# Substitutions at the interface of an antibody Fv and a toxin

The surface this antibody Fv covers on its target, a toxin, centers on a helix rich in charged and polar side chains and the strand leading into it. Hydrophobic patches flank the helix, one under the heavy chain and one under the light.

Target sequence: MELCVNSYRLTKQAESEILDIFIYGVEQFGLRQAHFYKNEMKSCFQLLGDNPRMGRLAPAIGEGVRRHEHGSHIILYEIDGAGVLILTVVHGRSIRRLKL

Starting Fv: VH: QVQLVESGGGVVRPGRSLRLSCAASGFPFFLSSMNWVRQAPGKGLEWVAYISVFDFSTYYRDSVKGRFTISRDDSKNTLYLQMNSLRTEDTAVYYCARGQGGYDPRGRLINKTDVWGLGTTVTVSS VL: DIVMTQSPLSLSVTPGEPASISCRSSQSVVSIKGKNFLDWYLQKPGHSPQLLIYLASKRASGVPDRFSGSGSGTEYTLKISRVEAEDVGVYYCMQNLIAPDTFGQGTKLEIK

Predicted starting complex, target first:
């Protein structure tokens, strides 16, 4: 009678960006490398879901928003019940623009 | 041309099961997230379930959790909805709809829910 | 769940006149990157829904420019500059930022 609960959820914003990253990775580095990076990012989301407070607070971006680096990208998320909601996945340069 | 065709609807008694299918064509199905949406007679649209293309995570409205299972077979370009323990309030036309993801003919990422099937009718009555 | 509330629920319009439909969400449907995850659909009598507007203001392919969408945050509007007979049906707003995706109640548009 246990309900299935994900440790993380993605916004449609984040899902779209992850797919863009995958397609870009295929074009630049080939299918194998793109899959490897995608799978590592998925594992990173699971880790954040299991440890919601491990990312640093980023109040300049928004109340309750946390950040975590993964490769050349920054994951922005918030705590959502027992897990996390992944808000966006951005390139490191793009996070600096968001803080203007 | 882009097309979604649902099948598997019918008339069943409460407590029984049905499996809906949605055959996709004209686009790279494996790059698209997919939805089931339903509409009870004379009522509005109600989202039922979603399967993400990224990690095949599934999401359900609360009223169907534990009874319905969304799944996909990318080798057959087919989306499924397994509906167990059906109730009279599940009576509706069921649509499949292409979600976010996938590519248009120009190779650009689709960021919208732009393709709907014609629907298949499920009637749950005693 | 994000609740979507449409108004009016019914609208009777003389052909050639404008129409306006409002949609309000119980919380913001704007992503952290500022995109408004709000769609508008038209369901003509006897048909499946068709996308009119996505991301609050972008027209879907083949949608006439008399349809426009606007808004931000929790308040959104669909406008038809000159209603035609073919515009009859039920209009739905939908948020799709965070699952479960949720629809407004629908607005039935009729010709006087």
């Amino acid at each position: 009678m246990e309900l299935c609960v994900n440790s993380y959820r993605l916004t449609k914003q984040a899902e779209s960006e992850i797919l863009d990253i995958f397609i870009y990775g295929v074009e630049q580095f080939g299918l194998r490398q793109a899959h490897f990076y995608k799978n590592e990012m998925k594992s990173c989301f699971q880790l954040l879901g299991d440890n919601p407070r491990m990312g640093r607070l980023a109040p300049a971006i928004g109340e309750g928003v946390r950040r975590h680096e993964h490769g050349s990208h920054i994951i922005l998320y918030e705590i959502d019940g027992a897990g996390v909601l992944i808000l966006t996945v951005v390139h490191g340069r793009s996070i600096r623009r968001l803080k203007l | 041309q882009v097309q979604l065709v649902e099948s598997g609807g019918g008339v069943v008694r409460p407590g029984r099961s049905l499996r809906l299918s949605c055959a996709a064509s004209g686009f790279p199905f494996f790059l698209s997230s997919m939805n089931w949406v339903r509409q009870a007679p004379g009522k509005g649209l109600e989202w039922v379930a979603y399967i993400s293309v990224f990690d095949f995570s599934t999401y359900y409205r609360d009223s169907v959790k534990g009874r319905f299972t969304i799944s996909r077979d990318d080798s057959k370009n087919t989306l499924y909805l397994q509906m167990n323990s059906l109730r009279t309030e599940d009576t509706a036309v069921y649509y499949c709809a292409r979600g976010q993801g996938g590519y248009d003919p120009r190779g650009r990422l689709i960021n919208k829910t732009d393709v709907w099937g014609l629907g298949t009718t499920v009637t749950v009555s005693s | 769940d994000i609740v979507m509330t449409q108004s009016p629920l019914s609208l009777s319009v003389t052909p050639g006149e404008p129409a306006s439909i409002s949609c309000r969400s119980s919380q913001s449907v704007v992503s952290i990157k500022g995109k408004n995850f709000l769609d508008w659909y038209l369901q003509k009598p006897g048909h499946s829904p068709q996308l009119l507007i996505y991301l609050a203001s972008k027209r879907a392919s083949g949608v006439p420019d008399r349809f426009s969408g606007s808004g931000s945050g929790t308040e959104y509007t669909l406008k038809i500059s000159r209603v035609e007979a073919e515009d009859v049906g039920v209009y739905y707003c939908m948020q799709n930022l965070i699952a479960p995706d949720t629809f407004g109640q629908g607005t039935k548009l009729e010709i006087k």

All structures and outcomes here are computed rather than measured, with each binding change reflecting how a predictive model rates that variant's interface. Numbering runs sequentially along each chain and follows no antibody scheme. Binder residues are marked heavy or light, and all others belong to the toxin.

## Candidate 1: heavy p.Tyr50Phe, light p.Asp101Tyr

Heavy p.Tyr50Phe is modeled with light p.Asp101Tyr, and the pair appears to leave binding about the same. Without the hydroxyl, heavy Phe50 loses a hydrogen bond to Glu15 but still rests against it, and its Lys12 contact disappears. Light Tyr101 replaces a salt bridge to Lys12 with a hydrogen bond and packing, which may compensate. The starting Fv remains the working design.

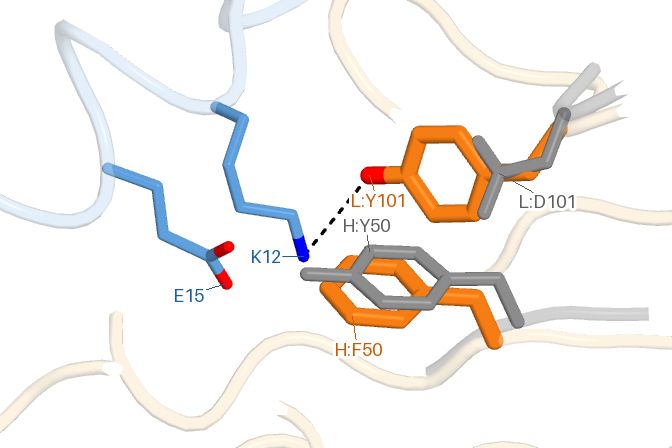
Heavy p.Tyr50Phe and light p.Asp101Tyr beside Lys12 and Glu15, with old side chains gray, new ones orange and target residues blue. In every panel, a dashed line is a polar contact in that particular model; the description keeps to bonds found in a majority of the models.

## Candidate 2: heavy p.Leu31Val, light p.Asn96Asp

Modeling heavy p.Leu31Val with light p.Asn96Asp suggests essentially unchanged binding. Heavy Val31 settles against Leu19, which the leucine only grazes. Light Asp96 lies against Lys12 but lacks the asparagine's backbone hydrogen bond, and its charge yields no salt bridge. Neither substitution is kept.

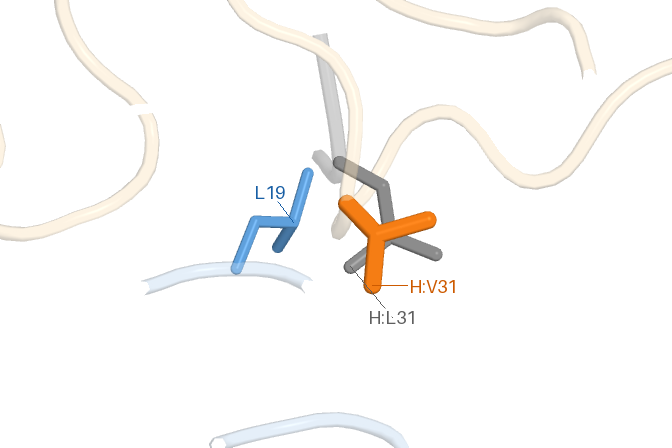
Heavy p.Leu31Val beside target Leu19.

## Candidate 3: heavy p.Ser52Ile, p.Asp55Lys

With heavy p.Ser52Ile and p.Asp55Lys, affinity is predicted to increase. Heavy Ile52 trades a hydrogen bond to Glu15 for packing against Glu15 and Leu10. Heavy Lys55 drops the aspartate's bond to Tyr8 and meets Lys42 through a backbone hydrogen bond.

The neighboring rings rearrange. Heavy Phe54 leaves Leu10, Ile18 and Phe45 for Phe22, while heavy Phe56 gains Ile18 and a backbone bond to Tyr8. The benefit may come from this reseating of CDR-H2 as a whole. Both substitutions enter the working design.

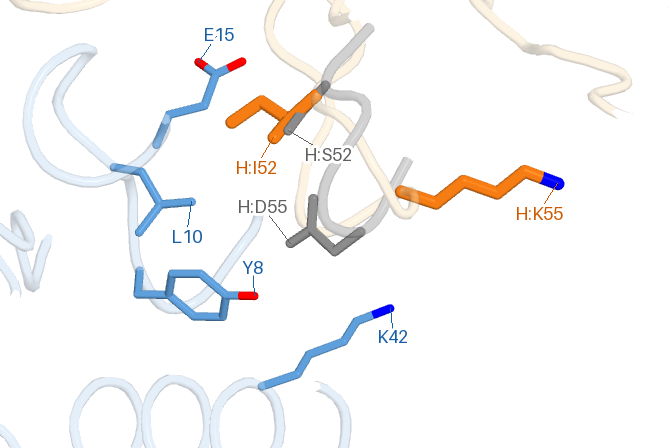
Heavy p.Asp55Lys and p.Ser52Ile with target Tyr8, Leu10, Glu15 and Lys42.

## Candidate 4: heavy p.Ile52Thr, p.Tyr103Leu, p.Leu109Val; light p.Ile98Val

The predicted effect of these four substitutions, judged against the working design, is an improvement. Heavy Tyr103 and Leu109 have no stable contacts going in. Afterward, heavy Val109 lies across Ser16, Leu19 and Asp20, and heavy Leu103 brushes Ile23. Heavy Thr52 keeps Glu15 but releases Leu10, and light Val98 retains Leu85. The added helix coverage is a plausible cause, though no substitution is isolated. All four are carried forward.

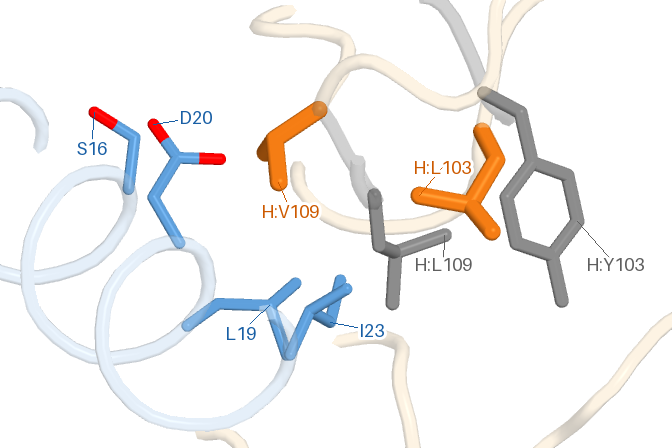
Heavy p.Leu109Val and p.Tyr103Leu with target Ser16, Leu19, Asp20 and Ile23.

## Candidate 5: heavy p.Phe54Gln, p.Tyr59Ile, p.Asn111Pro; light p.Ser31Val

Taken together, these substitutions appear to disfavor binding strongly in the model. The complex cannot be placed reliably, so only the old contacts offer clues. Heavy Phe54 covers Leu19, Phe22 and Lys38, and heavy Tyr59 lies along Arg9 while bonding to the Leu10 backbone. Light Ser31 hydrogen-bonds to Gln13, and heavy Asn111 grazes Lys12 and Ser16. Lost rings, lost hydroxyls or a proline constraining CDR-H3 could each contribute. The set is dropped.

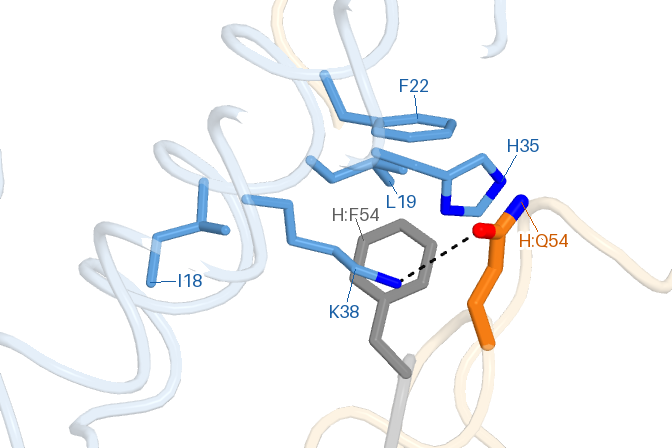
Heavy p.Phe54Gln with target Ile18, Leu19, Phe22, His35 and Lys38.

## Candidate 6: heavy p.Ser32Asn, p.Val109Leu; light p.Leu97Tyr, p.Val98Ile

This set, as modeled, appears to leave binding largely unaffected. Heavy Leu109 touches Gln13 instead of the valine's patch, while the heavy Gly102 and Ile110 backbones bond to Ser16 and heavy Leu103 reaches Asp20, perhaps an even exchange. Light Tyr97 preserves the Thr11 contact and the main-chain bond with Lys12. Light Ile98 still meets Leu85, and heavy position 32 stays uninvolved. The working design stands.

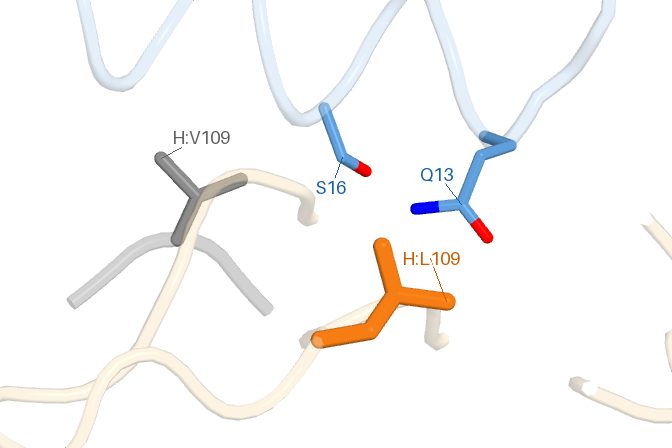
Heavy p.Val109Leu near target Gln13 and Ser16, with the old binder overlaid on the new pose.

## Candidate 7: heavy p.Gly99Ile, p.Gly101Gln

Modeling heavy p.Gly99Ile with p.Gly101Gln suggests better binding. Between them, the two CDR-H3 glycines offer only a faint touch on Leu19. Heavy Ile99 now leans on Lys12, whose long aliphatic stem can suit a hydrophobic partner, and heavy Gln101 hydrogen-bonds to Glu15 while resting on Ser16.

Nearby, the heavy Gly102 and Ile110 backbones bond to Ser16, heavy Leu103 gains Asp20, and heavy Val109 loses Leu19. Candidate 6 makes the same nearby gains with no net benefit, so the new side chains probably matter. Both are kept.

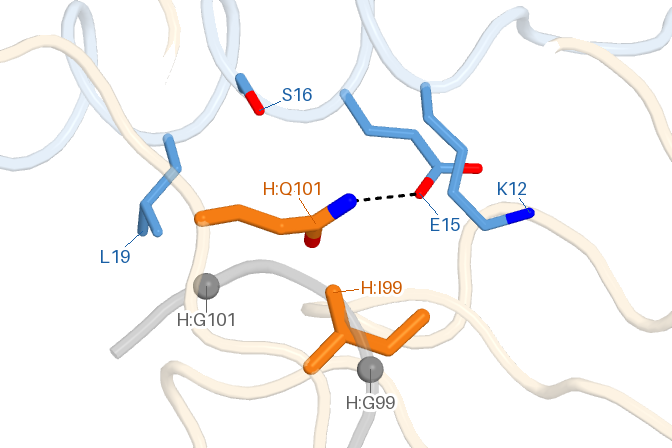
Heavy p.Gly101Gln and p.Gly99Ile with target Lys12, Glu15, Ser16 and Leu19.

## Candidate 8: heavy p.Lys55Asp, p.Phe56Gly, p.Leu103Tyr; light p.Lys33Ser

With these substitutions, affinity is expected to decrease. Heavy Phe56 sits among Leu10, Ile18, Lys38, Lys42 and Phe45, and glycine gives all of that up. Heavy Phe54 shifts from Leu19 toward Lys42 and Phe45, while light Ser33 forfeits the salt bridge to Glu17. Heavy Asp55 bonds to Tyr8 and heavy Tyr103 to Gln13 and Glu17, but these polar gains apparently fall short of the losses. Nothing is kept.

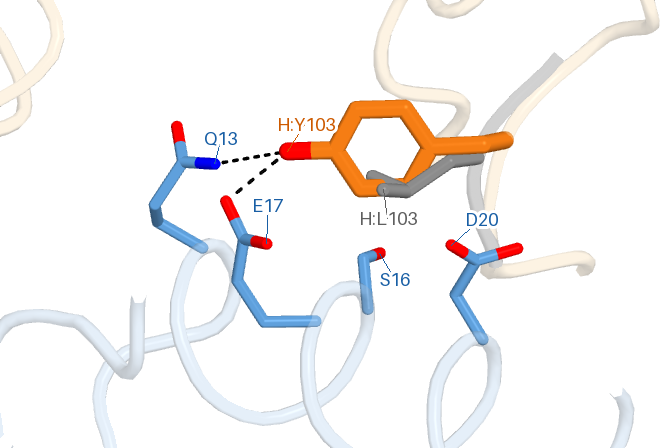
Heavy p.Leu103Tyr with target Gln13, Ser16, Glu17 and Asp20.

## Candidate 9: heavy p.Phe30Trp, p.Thr58Gln

Against the working design, the computed effect of heavy p.Phe30Trp with p.Thr58Gln is about neutral. The larger heavy Trp30 reaches Phe22 from a previously idle position, while heavy Gln58 loses the threonine's backbone bond to Asn6. The two changes may cancel, or both may be minor. Neither is adopted.

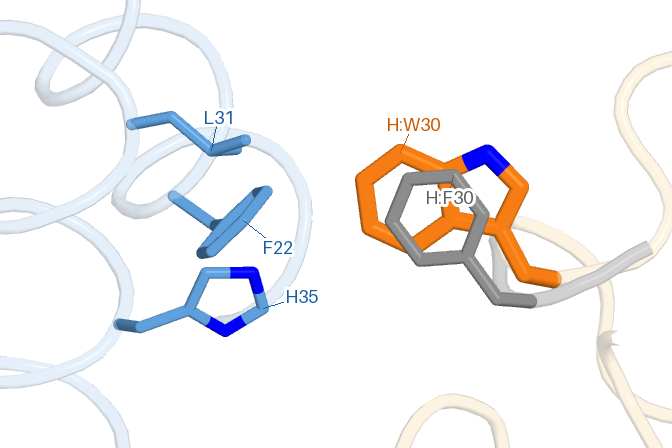
Heavy p.Phe30Trp with target Phe22, Leu31 and His35.

## Candidate 10: heavy p.Phe54Leu, p.Ile99Leu

As a pair, heavy p.Phe54Leu and p.Ile99Leu appear binding-neutral in the model. Heavy Leu54 holds Phe22 and Lys38 but not Leu19, heavy Leu99 keeps the Lys12 contact, and heavy Thr52 slips off Glu15. A nonaromatic hydrophobe thus seems adequate at heavy 54. The working design is unchanged.

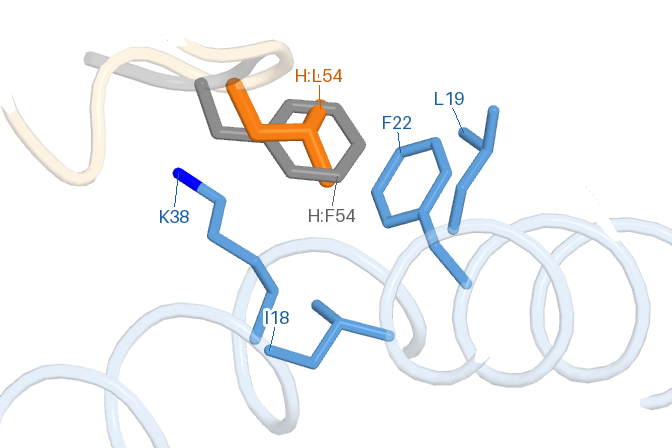
Heavy p.Phe54Leu with target Ile18, Leu19, Phe22 and Lys38.

## Candidate 11: heavy p.Thr52Ser, p.Leu103Trp; light p.Ile32Leu, p.Val98Leu

These four are modeled together and appear to impair binding severely. Light Leu32 exchanges Val65 for Leu76 and Leu100, light Leu98 adds Thr11, and heavy Trp103 adds Glu17. Meanwhile, heavy Ser52 only skims Glu15, and the contacts of heavy Leu31 with Leu19, heavy Ile99 with Lys12 and heavy Gly102 with Ser16 disappear. The new shapes may unsettle the fit, but the contacts do not explain so large a drop. The set is discarded.

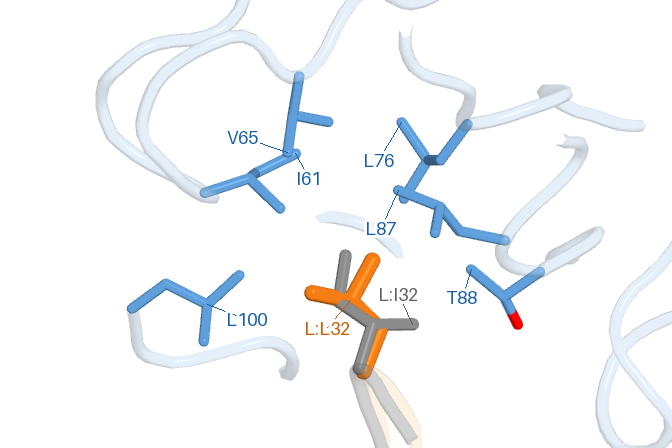
Light p.Ile32Leu among target Ile61, Val65, Leu76, Leu87, Thr88 and Leu100.

## Candidate 12: heavy p.Ile99Glu, light p.Asp101Tyr

The calculation for heavy p.Ile99Glu with light p.Asp101Tyr suggests little change in binding. Light Tyr101 gives up the salt bridge to Lys12 and simply lies against it, while heavy Glu99 forms a new one. Lys12 seems able to take its countercharge from either chain. Neither substitution is retained.

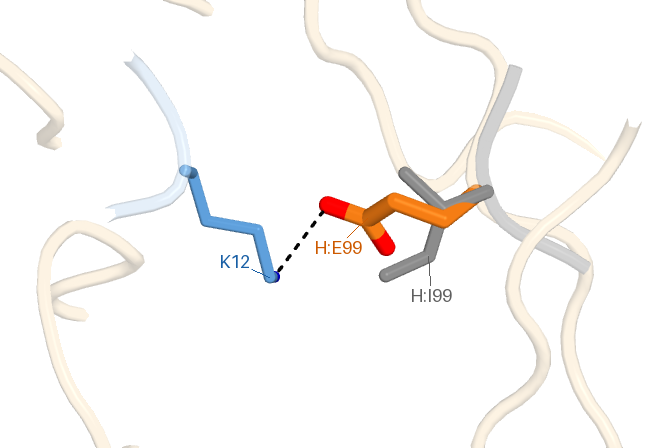
Heavy p.Ile99Glu beside target Lys12.

## Candidate 13: heavy p.Gly102Thr, light p.Asn96Gln

Given heavy p.Gly102Thr and light p.Asn96Gln, affinity is predicted to fall. Light Gln96 reproduces the asparagine's contacts with Lys12. Heavy Thr102, however, loses the backbone bond to Ser16, as does heavy Ile110. A branched residue may resist a loop shape that glycine allows, although the pair is not separated. Both are set aside.

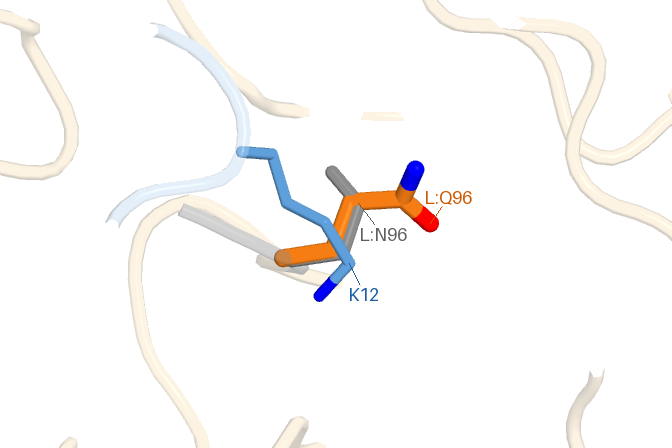
Light p.Asn96Gln beside target Lys12.

## Candidate 14: heavy p.Val109His, light p.Leu97His

The predicted effect of heavy p.Val109His with light p.Leu97His is roughly neutral. Heavy Val109 by now only brushes Gln13 and Ser16, so little seems lost when histidine disengages. Light His97 keeps Thr11 and the main-chain bond to Lys12, as tyrosine does in candidate 6. Elsewhere, new hydrogen bonds to Glu15 and Asp20 accompany lost contacts with Lys12, Ser16 and Val65. The working design stands.

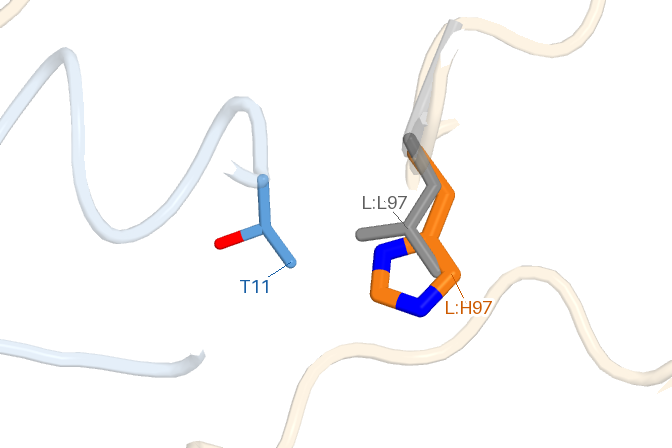
Light p.Leu97His beside target Thr11.

## Candidate 15: heavy p.Gln101Gly, p.Leu103Phe

Taken together, heavy p.Gln101Gly and p.Leu103Phe appear neutral for predicted binding. Heavy Gly101 surrenders the hydrogen bond to Glu15, but heavy Ser33 supplies another. Heavy Phe103 spreads beyond Asp20 onto Ser16 and Glu17, which may also offset the missing glutamine. The pair is not carried forward.

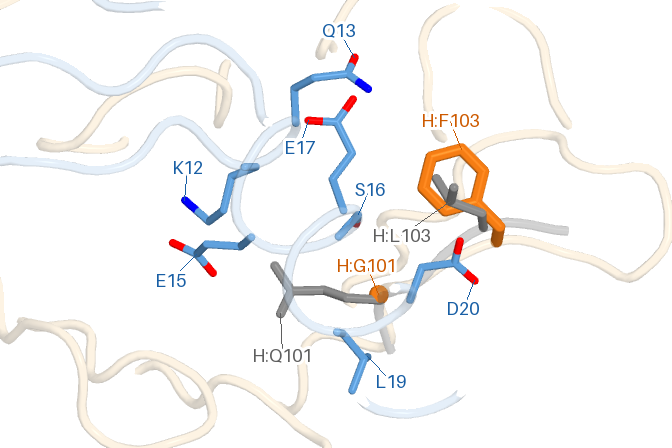
Heavy p.Leu103Phe and p.Gln101Gly with target residues including Glu15, Ser16, Glu17 and Asp20.

## Candidate 16: heavy p.Leu31Ile, p.Tyr50Thr

Heavy p.Leu31Ile is modeled with p.Tyr50Thr, and binding appears about the same. Heavy Ile31 keeps Leu19 but loses Phe22. Heavy Thr50 reaches neither of the tyrosine's partners, Lys12 and Glu15, and Lys12 also loses heavy Ile99 and its bond from light Asn96. New bonds from heavy Ser33 to Glu15 and the light Ala99 backbone to Arg9 may partly explain the tolerance. Neither substitution is kept.

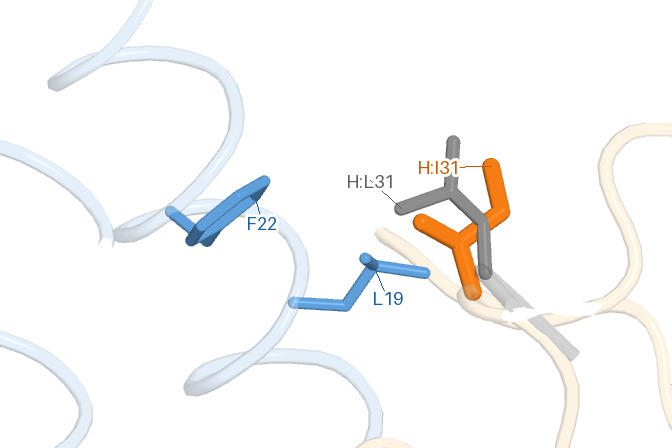
Heavy p.Leu31Ile with target Leu19 and Phe22.

## Candidate 17: heavy p.Asn111Lys, light p.Lys33Asn

Modeling heavy p.Asn111Lys with light p.Lys33Asn suggests far poorer binding. Light Asn33 bonds to Thr88 but loses the Glu17 salt bridge and the contact with target Leu98. Heavy Lys111 stays against Lys12, bringing like charges together, while heavy Ile99 leaves Lys12 and heavy Gly102 loses its Ser16 bond. Lost attraction and added repulsion are both plausible causes. The pair is rejected.

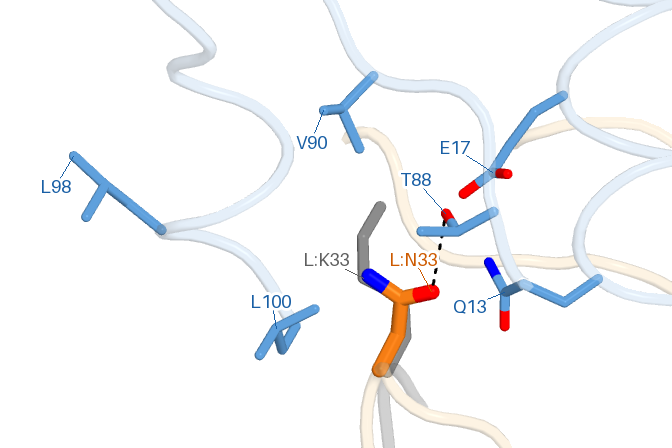
Light p.Lys33Asn with target residues including Gln13, Glu17, Thr88 and Leu98.

## The resulting design and what the target favors

The best design overall is candidate 7, predicted to bind far better than the start. It carries heavy p.Ser52Thr, p.Asp55Lys, p.Gly99Ile, p.Gly101Gln, p.Tyr103Leu and p.Leu109Val, plus light p.Ile98Val.

Final Fv: VH: QVQLVESGGGVVRPGRSLRLSCAASGFPFFLSSMNWVRQAPGKGLEWVAYITVFKFSTYYRDSVKGRFTISRDDSKNTLYLQMNSLRTEDTAVYYCARIQQGLDPRGRVINKTDVWGLGTTVTVSS VL: DIVMTQSPLSLSVTPGEPASISCRSSQSVVSIKGKNFLDWYLQKPGHSPQLLIYLASKRASGVPDRFSGSGSGTEYTLKISRVEAEDVGVYYCMQNLVAPDTFGQGTKLEIK

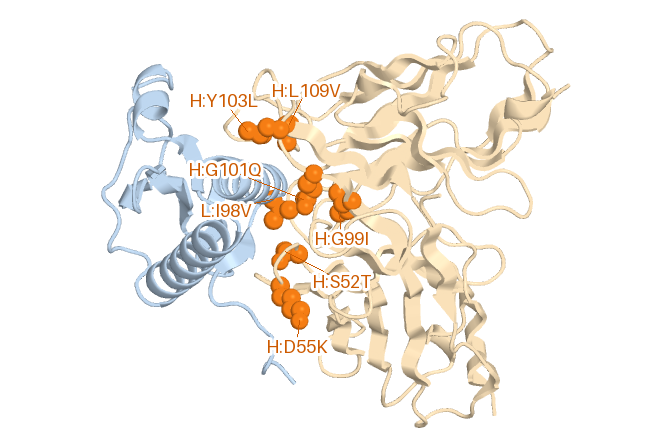
The whole final complex, with the target pale blue, the binder pale orange and side chains that differ from the start as orange spheres.

The predictions favor hydrophobic cover on both flanks of the helix. On one side, heavy Phe56 sits against Leu10, Ile18 and Phe45, with phenylalanine or leucine at heavy 54 against Phe22. On the other, light Ile32 meets Ile61, Val65 and Leu87, and valine or isoleucine at light 98 meets Leu85.

Along the helix, they favor packing and an acidic partner for Lys12, a hydrogen-bond donor for Glu15, light Ser31 at Gln13, and light Lys33 opposite Glu17. CDR-H3 fares well with a side chain at heavy 99 that reaches Lys12 and a glycine at heavy 102 bonding to Ser16. Heavy 31, heavy 50 and light 97 tolerate variety.

The warnings all come from combined substitutions, so each is an inference. The predictions argue against stripping the hydrophobic side chains from heavy 54 or 56, removing light Lys33, replacing heavy Gly102, or placing lysine or proline at heavy 111. They also advise against reshaping several snug contacts at once, even with mostly conservative substitutions.